The starting design is a 113-residue nanobody set against the helices of a Lachnospiraceae protein, the sporulation initiation factor Spo0A C-terminal domain-containing protein.

Target sequence, possibly a single domain of that protein: MNPEKKQKIEKNLRIIAKREGITPEEVKSEIGRAVSYAMKSSDPKVQHFWNSFPCEGDSPTVEEVIAYLAEKLSKEIW

Starting nanobody: QVQLQESGGGLVQPGGSLRLSCAASGTSASSLYMGWYRQAPGKERELVASIFVNYIKDYAESVEGRFTISRDNVKNTLYLQMNSLKPEDTAMYYCRDFLSDSWGQGTQVTVSS

Computed backbone of the complex, before any changes:
Amino acid sequence: MNPEKKQKIEKNLRIIAKREGITPEEVKSEIGRAVSYAMKSSDPKVQHFWNSFPCEGDSPTVEEVIAYLAEKLSKEIW
Amino acid sequence: QVQLQESGGGLVQPGGSLRLSCAASGTSASSLYMGWYRQAPGKERELVASIFVNYIKDYAESVEGRFTISRDNVKNTLYLQMNSLKPEDTAMYYCRDFLSDSWGQGTQVTVSS
Repeated sequence: MNPEKKQKIEKNLRIIAKREGITPEEVKSEIGRAVSYAMKSSDPKVQHFWNSFPCEGDSPTVEEVIAYLAEKLSKEIW
Repeated sequence: QVQLQESGGGLVQPGGSLRLSCAASGTSASSLYMGWYRQAPGKERELVASIFVNYIKDYAESVEGRFTISRDNVKNTLYLQMNSLKPEDTAMYYCRDFLSDSWGQGTQVTVSS
């Protein structure tokens, strides 16, 4: 993932954390749990989404998921 | 499969408020990324607001500052709080689960004096 994009995502997570009155680690942890749950979905369309997900490591990181969804859906929807 | 059901629409005067709800159900439901769309007669369906895991929210420019998207993970319900409503907000409102590409049947919002 682009290092500049990663830093932007990390900055945004800190902004979210301040707004919510919790730590950035708590925000990231909650997002990570939601991603893990979604990856275990038995819905074929959701499984197809994850099977086509580009990640550099063995599994997607929270930052990679955020970046992918923002870019993919922004191009398709915004 | 994910099933979505909208509610909370109705007739309201300009300047009024409504809260829309979208109940999500299904044995394999995923609520990672969801959104609200609207479609007025003769117009294309447009994205109004989206939410990623309760934190990352985005809004159409025309509703920024007036509408608030939120989600209750326990009830698996998506909300759209609509304040300062205008006649231009009149439309059928739909919720969508992006990962499963699932849509609800819609709830009508009518803003008229």

All structures and outcomes here are model predictions, and none comes from an experiment. Residues are numbered sequentially along each chain, not by an antibody scheme.

The starting interface is largely hydrophobic. From the binder's CDR1, Leu32 rests on target Ala34, Val35 and Trp50, and Tyr33 on Leu69 and Leu73. From CDR2, Phe52 covers target Ile31, Val65, Ile66 and Leu69, Val53 meets Ile31 and Ala34, and Ile56 meets Ile16. Binder Tyr55 lies among target Ile16, Glu20, Val27, Glu30 and Ile31, with a hydrogen bond to Glu30 and a backbone hydrogen bond to Arg19. From CDR3, Phe98 leans on target Leu73, and Leu99 on Val46, Phe49 and Trp50.

Phe98Asp in the binder's CDR3 is expected to lower affinity for the target relative to the starting design. The phenyl ring lies against target Leu73, whereas the aspartate finds no lasting partner. A short, charged side chain is probably a poor substitute beside a leucine, which offers it no hydrogen bond. Phe98 stays.

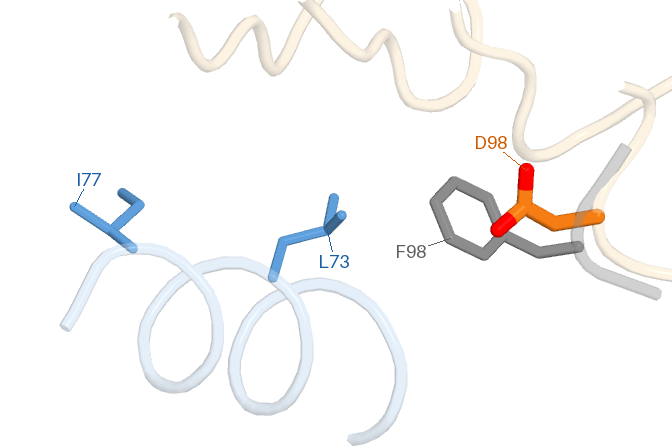
Phe98Asp beside target Leu73 and Ile77, with the old side chain gray, the new one orange and target residues blue. Each close-up shows one of several predicted models, with close polar atoms joined by dashes; the description keeps to bonds found in a majority of the models.

The next design combines Ser30Asp in CDR1 with Ser50Asn, Phe52Leu and Val53Thr in CDR2, and is predicted to be a tighter binder than the starting design. Neither serine has a stable contact, but Asp30 reaches target Tyr37 and Asn50 grazes Leu73. The other mutations give up packing: Leu52 only brushes target Ile66 and Leu69, and Thr53 keeps Ile31 but not Ala34. The gain cannot be assigned to any one mutation, and all four are carried forward.

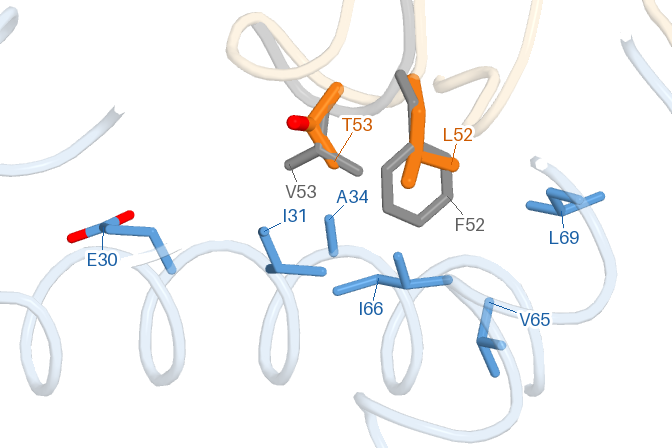
Phe52Leu and Val53Thr with target Glu30, Ile31, Ala34, Val65, Ile66 and Leu69.

In CDR1, Tyr33Ser strengthens predicted binding over the best design so far and is kept. The tyrosine presses on target Leu69 and Leu73, which the serine scarcely reaches, while the binder's framework Leu47 gains contact with Leu73. Removing the bulky ring may let this target helix settle closer to the framework. A side chain that makes contacts is not necessarily the best occupant of its position.

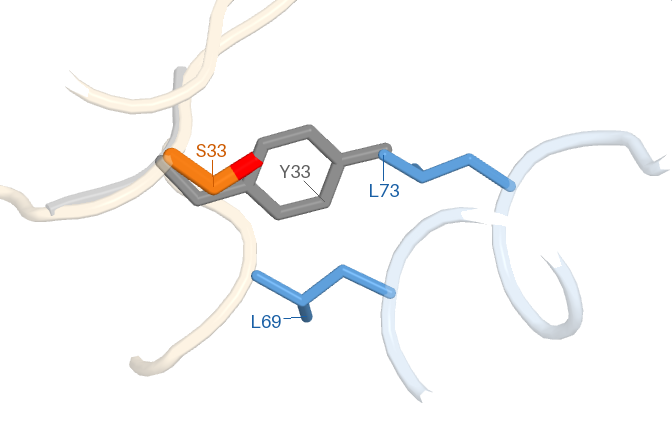
Tyr33Ser with target Leu69 and Leu73.

For Thr27Ile, Tyr59Trp, Ser100Asp and Asp101Ser together, the computed verdict is greatly worsened binding, and the set is dropped. Beforehand, Thr27 in CDR1 skims target Ser42, and Tyr59 in CDR2 has no regular partner. In CDR3, Ser100 lightly touches target Asp43, Lys45 and Val46, and Asp101 touches Lys45 just as lightly. The variant cannot be placed reliably on the target, and these faint contacts do not explain so large a loss.

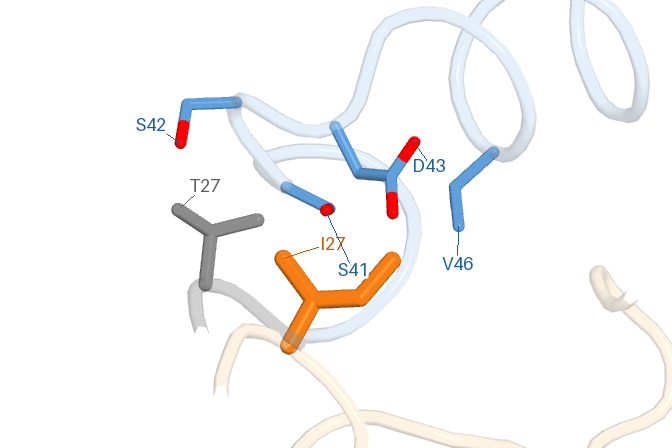
Thr27Ile, with the variant laid onto the earlier design's pose, near target Ser41, Ser42, Asp43 and Val46.

Modelled binding with Leu99Phe in CDR3 worsens. Leucine fits against target Val46, Phe49 and Trp50; phenylalanine keeps the aromatic partners but loses Val46. New contacts elsewhere, binder Leu32 with target Ala38 and binder Phe98 with target Tyr68, do not compensate. The site seems to suit a branched aliphatic side chain better than a larger, flat ring, and Leu99 is retained.

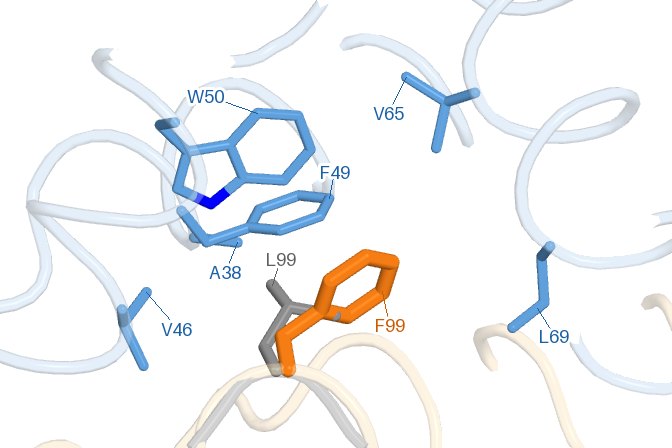
Leu99Phe among target Ala38, Val46, Phe49, Trp50, Val65 and Leu69.

After Thr27Leu, Leu32Pro, Leu52Gly and Leu99Ile, predicted affinity is far lower, and none is kept. The set replaces a packing leucine in each CDR: Leu32 on target Ala34, Val35 and Trp50, Leu52 now settled on Ile66 and Leu69, and Leu99 on Val46, Phe49 and Trp50. No dependable complex emerges. Proline restricts the backbone and glycine removes the side chain altogether, so both are plausible causes, though neither is tested alone.

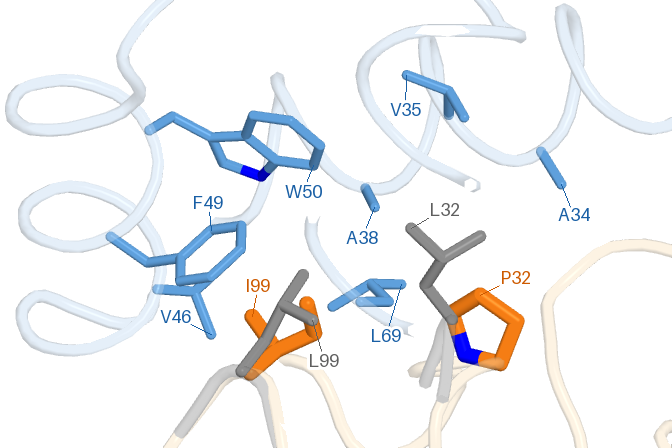
Leu99Ile and Leu32Pro, with the variant laid onto the earlier design's pose, near target Ala34, Val35, Val46, Phe49 and Trp50.

Tyr59Phe in the binder's CDR2 is expected to leave affinity essentially intact. Neither ring makes a persistent contact with the target, so the lost hydroxyl apparently contributes little to recognition. The best design so far keeps its tyrosine.

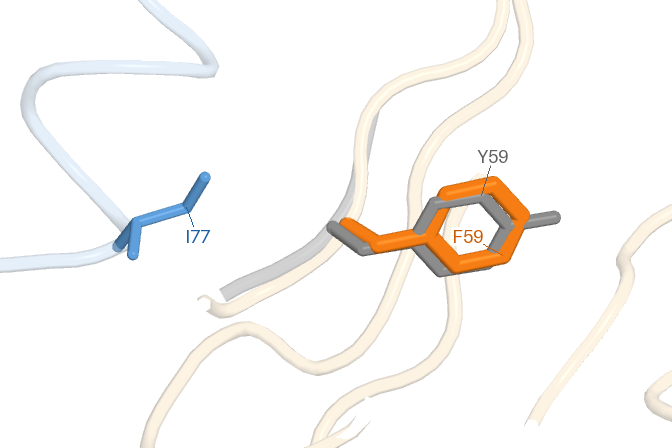
Tyr59Phe with target Ile77.

The design carrying Asp30Pro, Thr53Val, Tyr55Trp and Leu99Arg is predicted to be a much looser binder than the best design so far. Its position on the target is uncertain, so only the old contacts offer clues. Tryptophan lacks the hydroxyl of Tyr55, a residue that hydrogen-bonds to target Glu30, and arginine brings charge to the hydrophobic site of Leu99. Either could be costly, as could a proline at the contact with target Tyr37. All four mutations are discarded.

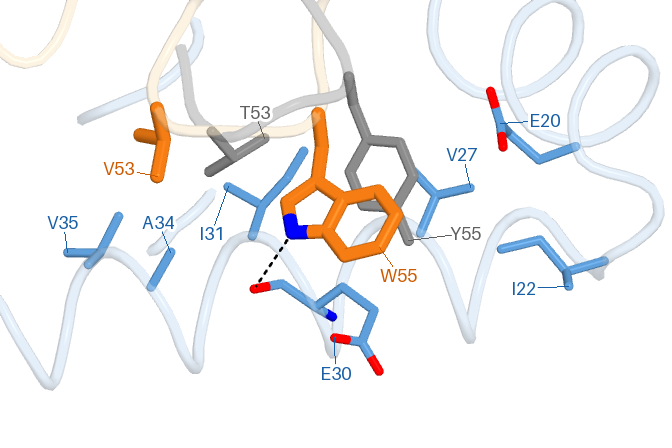
Tyr55Trp and Thr53Val with target Glu20, Ile22, Val27, Glu30, Ile31, Ala34 and Val35.

In CDR2, Asp58Thr strengthens computed binding and joins the best design so far. The aspartate lies against target Trp78, while the threonine has no consistent contact, so added packing does not account for the gain. One possibility is that a carboxylate next to the indole pays a price for shedding water, which a neutral side chain avoids.

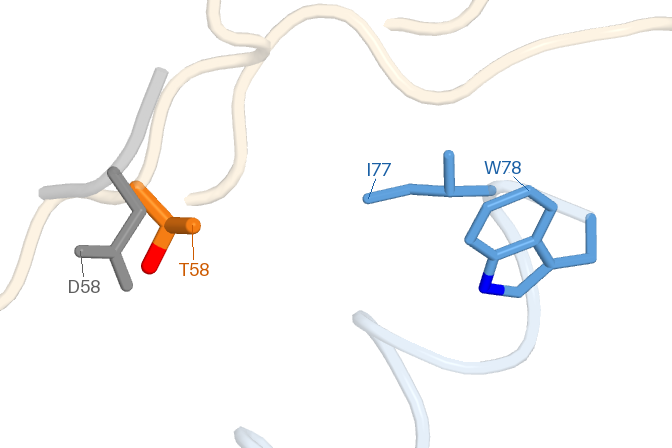
Asp58Thr with target Ile77 and Trp78.

The predicted verdict on Leu99Asp in CDR3 is sharply worsened binding. With the leucine gone from target Val46, Phe49 and Trp50, the binder no longer takes up a well-defined position. Because this mutation comes alone, it points to Leu99 as an anchor: aspartate would cover less nonpolar surface and bury a charge there. The leucine stays.

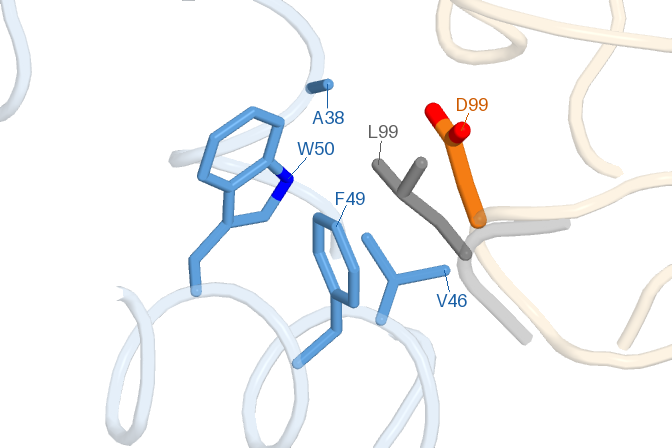
Leu99Asp with target Ala38, Val46, Phe49 and Trp50.

Binding with Arg96Tyr, also in CDR3, is predicted to worsen. In the best design so far, Arg96 forms a salt bridge with target Glu76. The tyrosine makes no sustained contact, and the hydrogen bond from the binder's own framework Tyr37 to Glu76 disappears too. Arginine probably both balances the glutamate's charge and holds it in place for that bond, and it is retained.

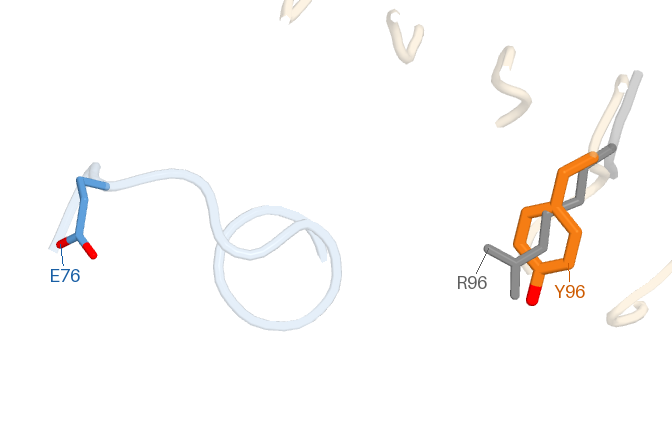
Arg96Tyr with target Glu76.

After Thr27Ile, Leu32Val, Ile56Asn and Leu99Phe, expected affinity is much lower, and the set is rejected. There is no trustworthy bound arrangement to inspect. Valine shortens the CDR1 side chain that reaches target Ala34, Val35 and Trp50, and asparagine puts a polar amide where Ile56 now meets target Ile66. Leu99Phe is already unfavorable alone in an earlier background, and the other mutations may compound its cost.

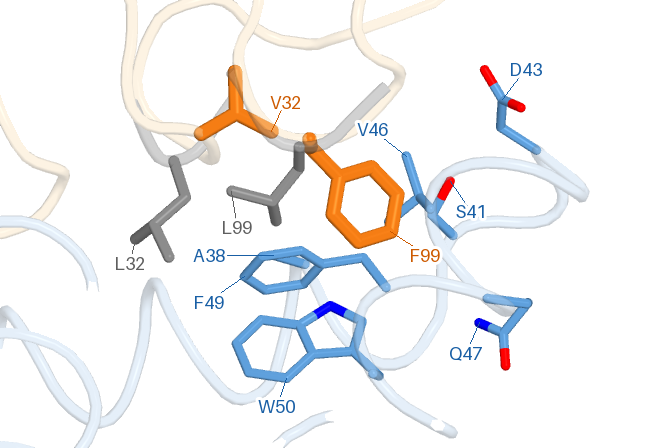
Leu99Phe and Leu32Val, with the variant laid onto the earlier design's pose, near target Ala38, Val46, Phe49 and Trp50.

Ser28Arg, Asp30Thr, Ile56Phe and Phe98Trp in the binder are together expected to lower affinity greatly. In CDR1, Arg28 exchanges the serine's glancing contacts with target Ser41, Asp43 and Val46 for target Tyr37, which Thr30 releases. Phe56 extends beyond target Ile66 to Leu13, Ile16 and Ile31. Phe98 by now sits among target Phe49, Leu69, Lys72 and Leu73; tryptophan gains Tyr68 but loses Leu73. That loss may matter, but the contacts identify no clear cause, and broader contact need not mean a better fit. None of the mutations is kept.

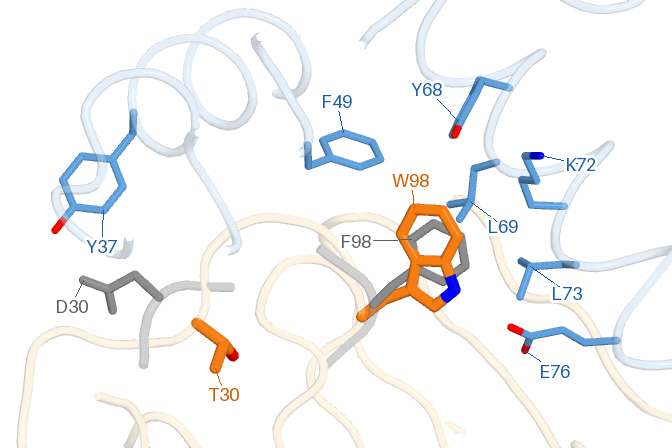
Phe98Trp and Asp30Thr with target Tyr37, Phe49, Tyr68, Leu69, Lys72, Leu73 and Glu76.

With Phe98Lys alone, the design is modelled as a far looser binder than the best design so far. Lysine still reaches target Leu73 but gives up Phe49, Leu69 and Lys72. Binder Leu47 also leaves Leu73 and the salt bridge from Arg96 to target Glu76 breaks, although binder Ile56 picks up target Trp78. As with aspartate here, a charged side chain appears unable to replace the ring, which may also steady neighboring contacts. Phe98 remains.

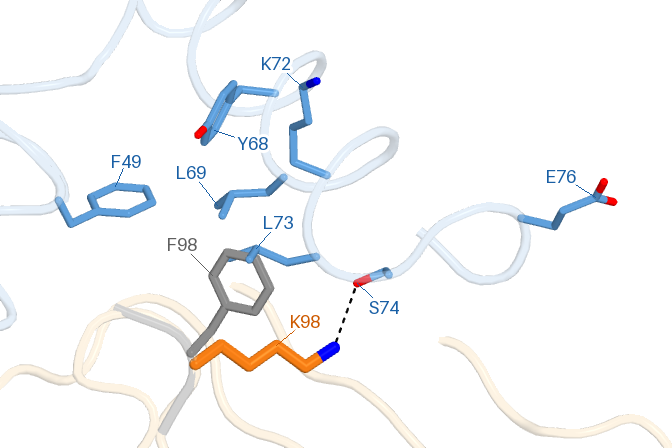
Phe98Lys with target Phe49, Tyr68, Leu69, Lys72, Leu73, Ser74 and Glu76.

In CDR1, the reversion Asp30Ser leaves predicted binding about as it is. The contact with target Tyr37 vanishes and serine forms no other, which suggests that this contact is dispensable at this stage. The best design so far continues with Asp30.

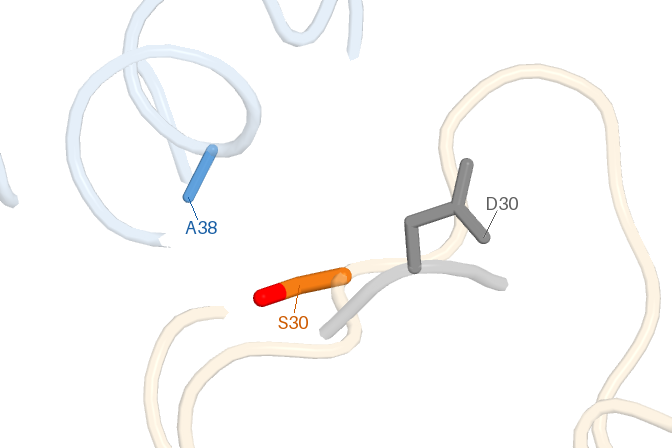
Asp30Ser, with the old binder laid onto the new pose, near target Ala38.

For Thr27Ser, Thr53Gln, Phe98Ile and Leu99Pro, the modelled verdict is severely worsened binding, and the set is abandoned. No convincing placement on the target is found. The mutations alter the light CDR1 contact with target Ser42 and the CDR2 contact with Ile31, and replace both hydrophobic anchors of CDR3. The single mutations at positions 98 and 99 make that pair the likeliest cause, without isolating it.

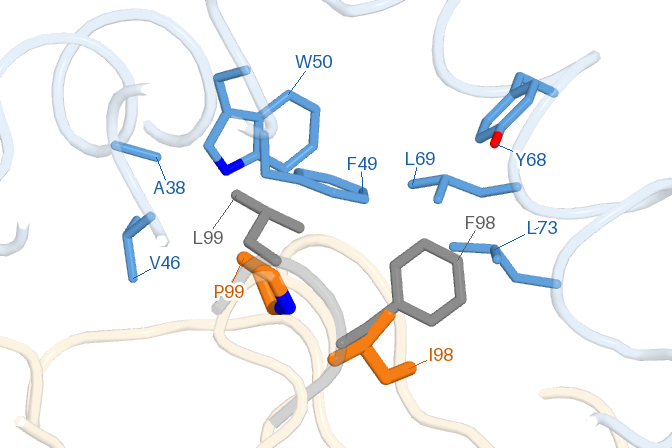
Leu99Pro and Phe98Ile with target Ala38, Val46, Phe49, Trp50, Tyr68, Leu69 and Leu73.

Computed binding with Asn50Asp in CDR2 worsens, so Asn50 stays. Both side chains lie against target Leu73 and are nearly the same shape, so packing does not explain the difference. Charge is the likely reason, since a carboxylate is harder to shield from water beside a leucine than a neutral amide is.

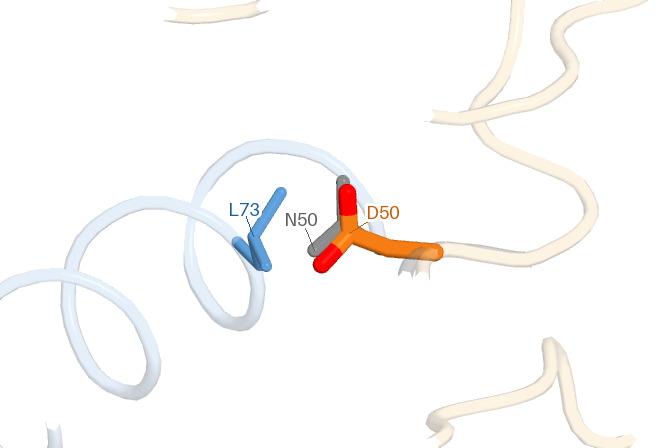
Asn50Asp with target Leu73.

The best design overall carries Ser30Asp, Tyr33Ser, Ser50Asn, Phe52Leu, Val53Thr and Asp58Thr. It is predicted to bind far better than the starting design, and its interface is modelled with confidence.

Final nanobody: QVQLQESGGGLVQPGGSLRLSCAASGTSADSLSMGWYRQAPGKERELVANILTNYIKTYAESVEGRFTISRDNVKNTLYLQMNSLKPEDTAMYYCRDFLSDSWGQGTQVTVSS

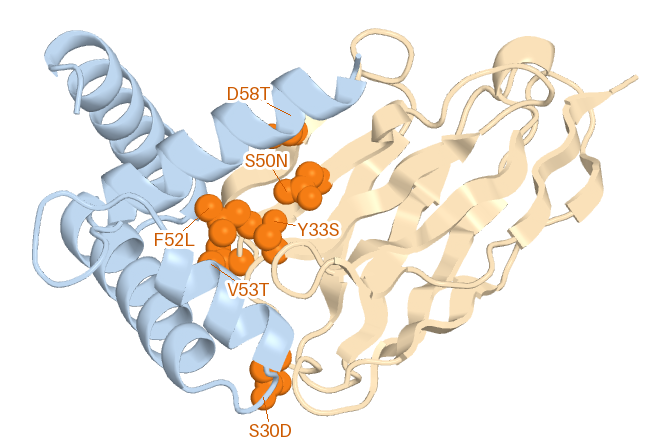
The whole final complex, with the target pale blue, the binder pale orange and side chains that differ from the start as orange spheres.

Against this target, the predictions favor a binder that covers hydrophobic helical surfaces with side chains of matching size. The clearest preferences are in CDR3: leucine at 99 for target Val46, Phe49 and Trp50; phenylalanine at 98 for Phe49, Leu69, Lys72 and Leu73; and arginine at 96 for Glu76, supported by the binder's Tyr37. Binder Leu32, Leu47, Leu52 and Ile56 extend the aliphatic packing, Thr53 meets target Ile31, and Tyr55 combines packing with hydrogen bonds to target Arg19 and Glu30, although none of these is mutated alone.

The predictions also favor small serine over tyrosine at binder position 33, and neutral residues over aspartate at 50 and 58, while tolerating serine at 30 and phenylalanine at 59. They disfavor charge at 98 or 99, a phenyl ring in place of Leu99, loss of the salt bridge to target Glu76, and combined mutations that disturb the CDR3 anchors.